Biochemist: A lone tryptophan sits in the site on our target, the transposase IS30-like HTH domain-containing protein from Methanocorpusculum labreanum.

The target reads: MRHWYDFPELLDRRKLKGLVDAGLSVRELSVREGCSRQCVVTALNRHGLTAKGQRGVMPRFLGRRKG

The starting minibinder reads: SDEEIDDIVDMVTTLADAALDAINHGRKSPLPTIKKILKDARELAKEVAKGAGGSSRKKRILRKAMRVANKAIKLIEENLS

Folding the sequences together gives this model.
Amino acid sequence: MRHWYDFPELLDRRKLKGLVDAGLSVRELSVREGCSRQCVVTALNRHGLTAKGQRGVMPRFLGRRKG
Amino acid sequence: SDEEIDDIVDMVTTLADAALDAINHGRKSPLPTIKKILKDARELAKEVAKGAGGSSRKKRILRKAMRVANKAIKLIEENLS
């Protein structure tokens, strides 16, 4: 069984954030990484990122960071 | 900035948790990559702390993140021996 952390590009938050900021959707990330959409969503949630096509998986955590 | 601090904390806590989960499941393959990224996050935390001005709260948060990263790195090294 593969976990989200078995995909190196999902481990590096800065790389993943760059792709999200460039507008890649969950589907596009899944295709790019060669992993399931569930793996992508798990990685995004773990890193506190949200991509296009991702539903509010943990709305309570929308208490979000403030800069 | 506060966003940089939050990003560093998220990087460190997420990867420390991932390392622990991988070790608990006997999965060593992700550990070298996790270790590398944790080292990068520790260096970033150090640099951001230097630029935090007089904010003791921001420096305290970043030092704690560095301690978590150090602990996770040590654990990884013990499991990659």

Structural biologist: None of these binders has been made or tested; structures and outcomes alike are predictions. Each step is compared with the baseline, the best design so far.

Biochemist: First come D to T at position 10 and D to L at position 40. Binder D10 forms a salt bridge with target R65; D40 has no steady contact. How does affinity respond?

Structural biologist: It is predicted to fall sharply, so neither is kept. The binder cannot be placed reliably, and neither change can be blamed alone.

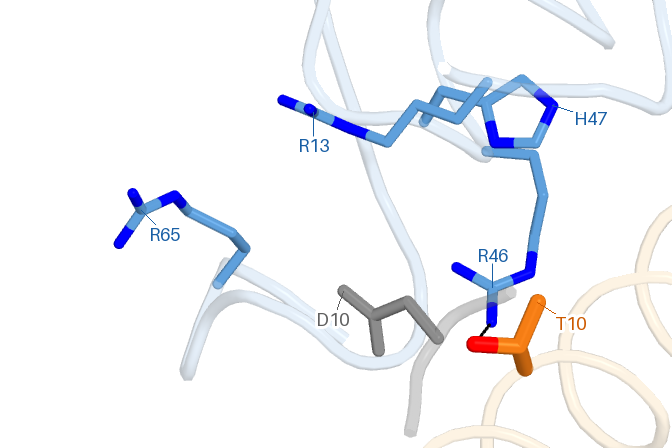
D to T at position 10, old side chain gray and new orange, with target R13, R46, H47 and R65 in blue. Here and below, any dashes link polar atoms that lie close in one sampled model; the discussion ignores those that don't recur across predictions.

Biochemist: Binder D21 hydrogen-bonds to target Y5 and rests against it. Suppose I claim D to Y at position 21 binds better. Do you agree?

Structural biologist: No, predicted binding is far worse, and we discard it. No dependable pose emerges; perhaps a bulky ring cannot fit beside target Y5.

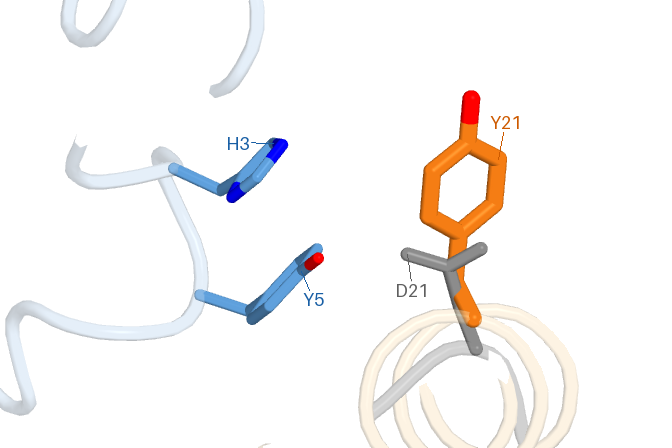
D to Y at position 21, with target H3 and Y5.

Biochemist: Take D to Q at position 6 with D to E at position 7. Binder D6 grazes target K66, and D7 pairs with target R13. Improvement or liability?

Structural biologist: Neither, as modelled, so the baseline stands. Binder Q6 has no steady partner, while E7 bridges to target R13 and R14. The extra salt bridge brings no evident gain.

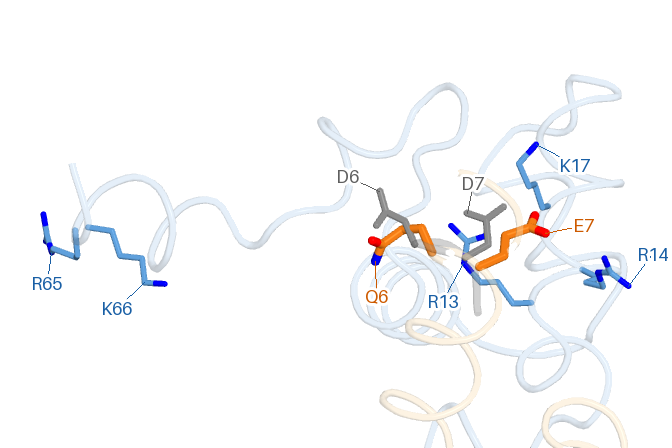
D to Q at position 6 and D to E at position 7, with target R13, R14 and K66.

Biochemist: Do D to E at position 21 and I to L at position 37 hurt? The aspartate hydrogen-bonds to target Y5; the isoleucine lies against target L11 and D12.

Structural biologist: No, they help predicted binding, and both carry forward. Binder L37 keeps those partners, while E21 touches target Y5 and forms a salt bridge with R46. The pose shifts: target Y5 gains a hydrogen bond from binder H25 and packing from R27, but loses A18. Glutamate's longer reach may matter, though the changes aren't separated.

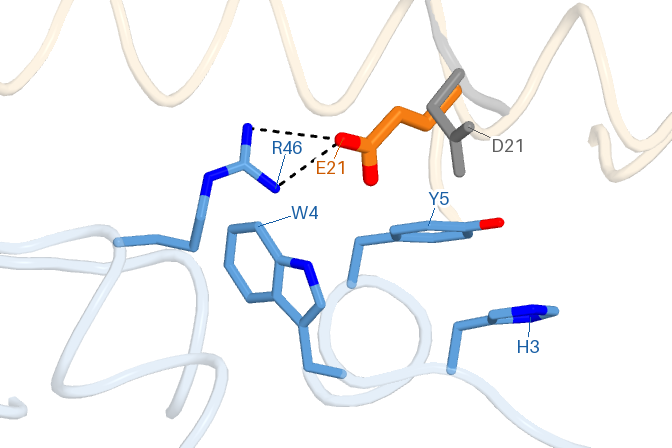
D to E at position 21, with target W4, Y5 and R46.

Biochemist: Binder S29 just brushes target D6. Does S to T at position 29 make a poorer binder?

Structural biologist: No, a predicted equivalent, so serine stays. Threonine makes no lasting contact, suggesting a peripheral position.

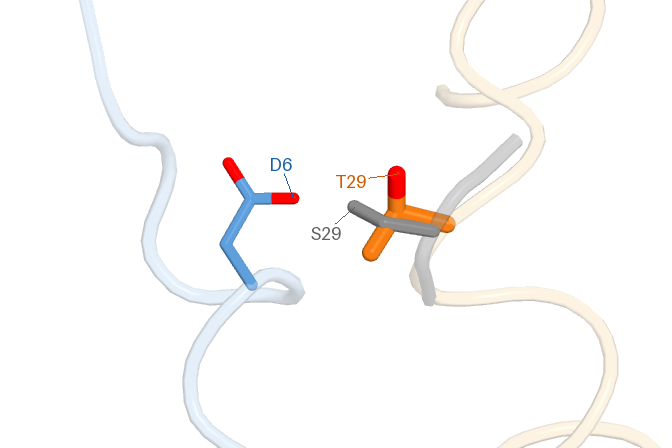
S to T at position 29, with target D6.

Biochemist: How do D to A at position 6 and D to E at position 7 affect affinity? Binder D6 now has no steady contact; D7 pairs with target R13.

Structural biologist: They are predicted to raise it, and both join the baseline. Binder A6 stays off the target, while E7 keeps the salt bridge and also lies along target R13. Its extra methylene may help, but E7 gave no gain earlier alongside Q6, so alanine or the shifted pose could matter.

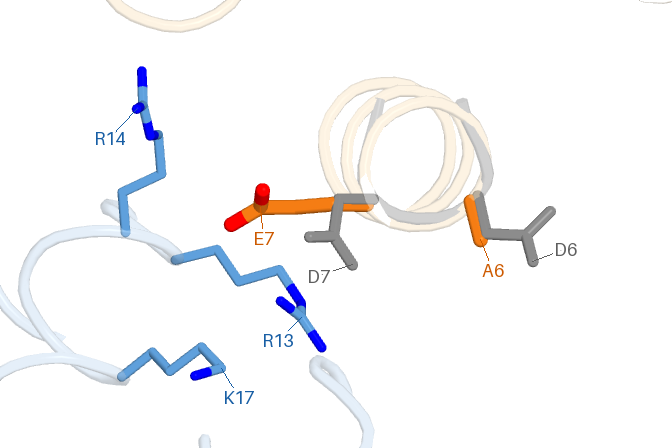
D to A at position 6 and D to E at position 7, with target R13, R14 and K17.

Biochemist: Binder T14, in helix 1, nestles against target W4, R46 and H47, hydrogen-bonding to the R46 backbone. Would you agree that T to V at position 14 binds better?

Structural biologist: Yes, as computed, and we keep it. Valine holds the same neighbors without the hydrogen bond, and binder E7 gains packing against target R14. Replacing a hydroxyl with a methyl probably suits this partly aromatic patch.

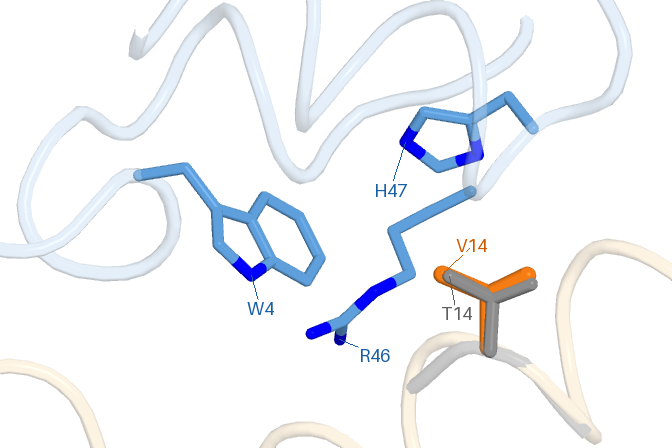
T to V at position 14, with target W4, R46 and H47.

Biochemist: Binder P30, in helix 2, leans on target Y5. Is P to A at position 30 a benefit or a liability?

Structural biologist: It's predicted to be neutral, so proline remains. Alanine also touches target Y5, suggesting the proline ring is dispensable.

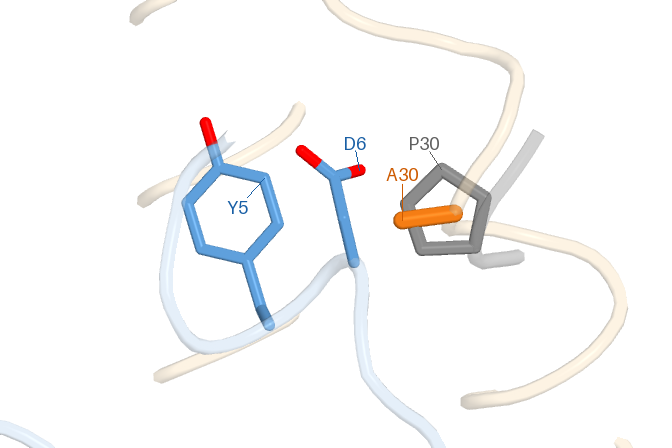
P to A at position 30, with target Y5 and D6.

Biochemist: Do V to N at position 14 and L to V at position 37 hurt? Binder V14 contacts target W4, R46 and H47; binder L37 contacts target L11 and D12.

Structural biologist: Yes, modelled binding suffers greatly, and both are dropped. There is no trustworthy pose to inspect. A polar amide may suit the aromatic patch poorly, or the shorter valine may lose packing; either could be responsible.

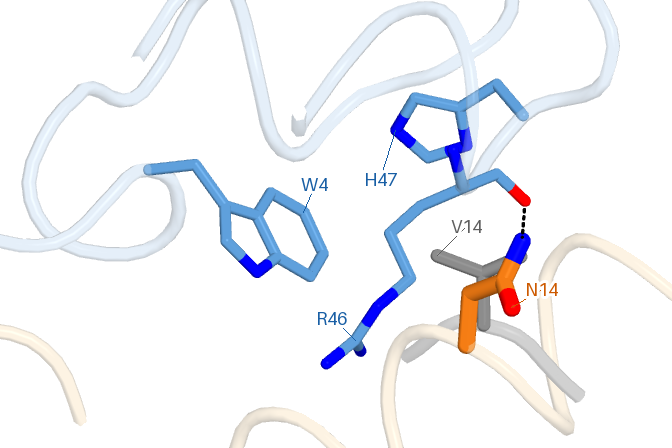
V to N at position 14, with target W4, R46 and H47.

Biochemist: Binder D10 now forms a salt bridge with target R13. Does D to T at position 10, alone, give a poorer binder?

Structural biologist: No, a better one by prediction, and it becomes the baseline. Threonine fits against target R13 and H47, while binder E7 leaves target R14 and settles against R13. Packing may be worth more here than charge. The first step's loss therefore probably involves position 40 or the different baseline.

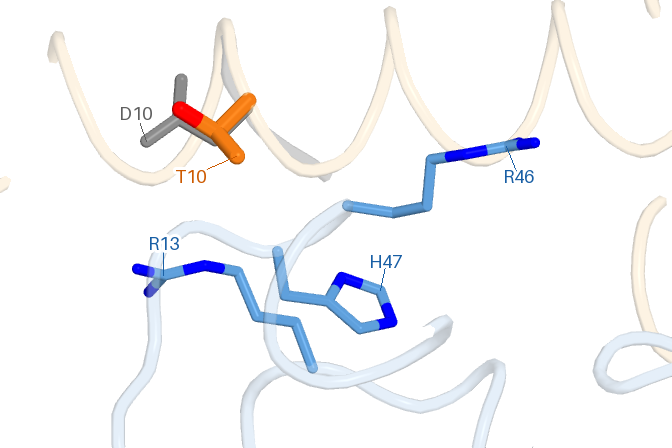
D to T at position 10, with target R13, R46 and H47.

Biochemist: Binder K74, in helix 3, has no steady target contact. What does K to R at position 74 do to affinity?

Structural biologist: Expected affinity is about the same, so lysine stays. Arginine keeps the charge and likewise finds no partner.

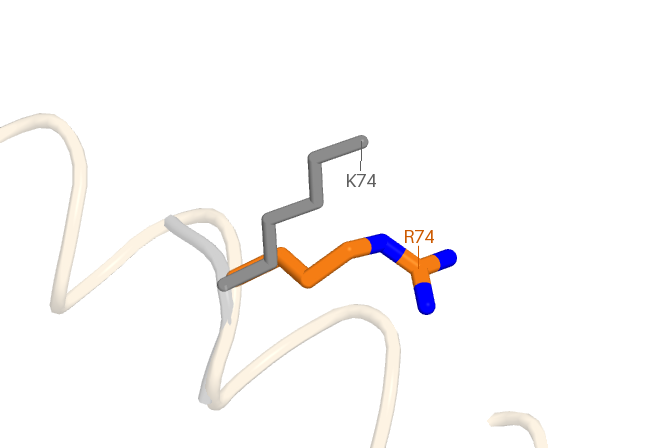
K to R at position 74, with no target residue near enough to draw.

Biochemist: Binder M11 lies against target R13 and R14, and binder P30 against target Y5. Say M to W at position 11 with P to Y at position 30 binds better. Agreed?

Structural biologist: No, it is predicted to bind far worse, and neither is kept. Binder W11 touches target D12, R13 and R14 and hydrogen-bonds to the L11 backbone. Binder Y30 touches target D6 and P8 and hydrogen-bonds to R2 and the D6 backbone. Those gains don't explain the result. Binder T33 does lose target L11, so the large rings may disturb the fit.

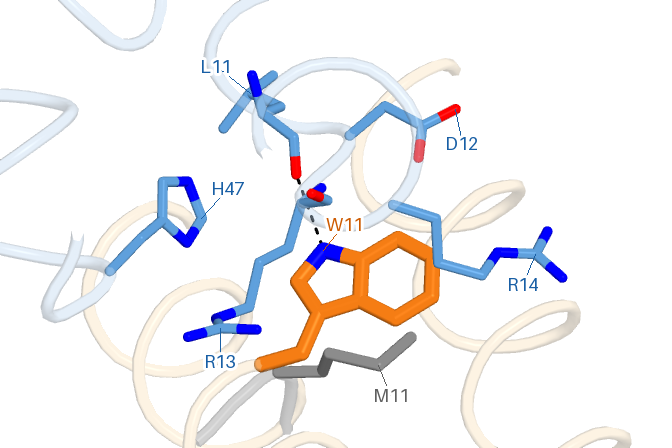
M to W at position 11, with target L11, D12, R13 and R14.

Biochemist: Binder R27, in a loop, rests on target Y5 and pairs with D6. Is R to M at position 27 an improvement or a liability?

Structural biologist: Neither, by prediction, and arginine remains. Methionine only skims those residues, so this salt bridge seems to contribute little.

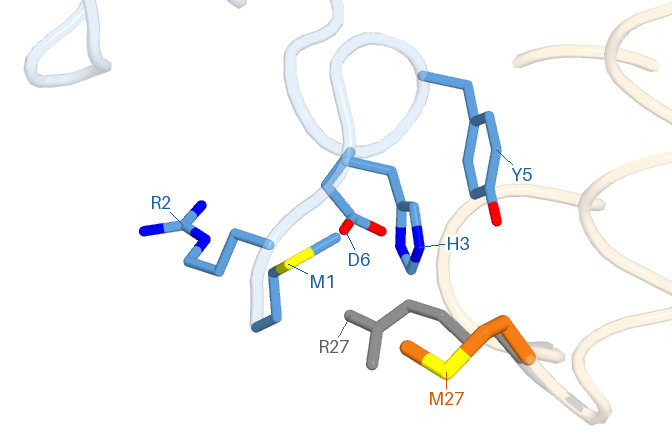
R to M at position 27, with target H3, Y5 and D6.

Biochemist: Binder E21 touches target Y5 and bridges to R46. Does E to Q at position 21 hurt?

Structural biologist: No, computed binding is essentially unchanged; glutamate stays. Glutamine still touches target Y5, and binder D17 takes up the salt bridge with target R46, which may compensate.

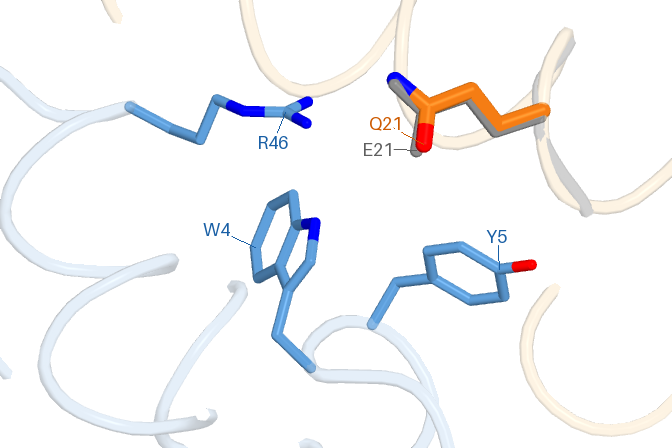
E to Q at position 21, with target W4, Y5 and R46.

Biochemist: Binder T33 sits against target P8 and L11. Does T to Y at position 33 make a poorer binder?

Structural biologist: No, a modelled equivalent, which isn't adopted. Tyrosine loses target L11 but keeps P8, where its ring may make up the difference.

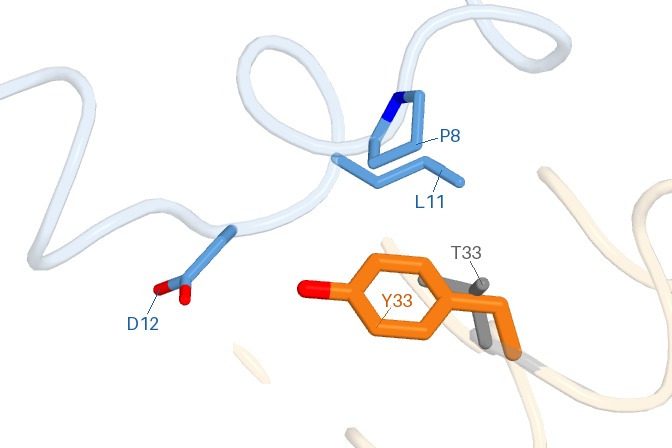
T to Y at position 33, with target P8, L11 and D12.

Biochemist: Binder H25 hydrogen-bonds to target Y5. How does H to L at position 25 affect affinity?

Structural biologist: Predicted affinity holds about level, so histidine stays. Leucine only grazes target H3 and Y5, while binder R27 gains contact with target H3. The hydrogen bond appears dispensable.

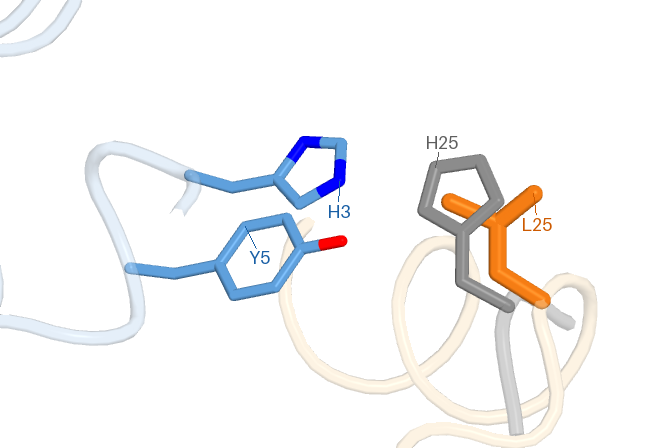
H to L at position 25, with target H3 and Y5.

Biochemist: Which design comes out best?

Structural biologist: The one carrying A6, E7, T10, V14, E21 and L37, predicted to bind far better than the start, with a confidently modelled interface.

Its sequence is: SDEEIAEIVTMVTVLADAALEAINHGRKSPLPTIKKLLKDARELAKEVAKGAGGSSRKKRILRKAMRVANKAIKLIEENLS

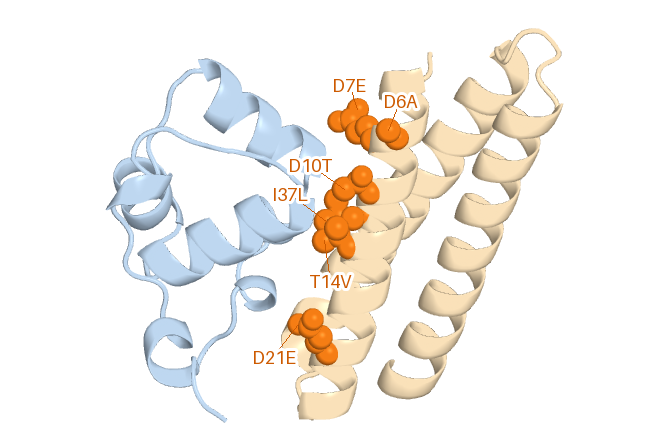
The final complex, target pale blue and binder pale orange, with side chains that differ from the start as orange spheres.

Biochemist: So what does this target want from a binder?

Structural biologist: Along binder helix 1, the predictions favor compact, nonpolar valine at 14 against target W4, R46 and H47, and, in this setting, threonine at 10 against target R13 and H47. Binder E7 pairs with target R13, and a long polar side chain at 21, charged or not, suits target Y5, though the gains at both positions come with other changes. Binder M11 covers target R13 and R14, while hydrophobic binder L15, I34 and L37 gather around target L11.

Binder positions 25, 27, 29, 30, 33 and 74 each tolerate a substitution without gain. The predictions disfavor tyrosine at 21, large aromatics at 11 and 30 together, asparagine at 14 combined with valine at 37, and, on the starting design, leucine at 40 combined with threonine at 10.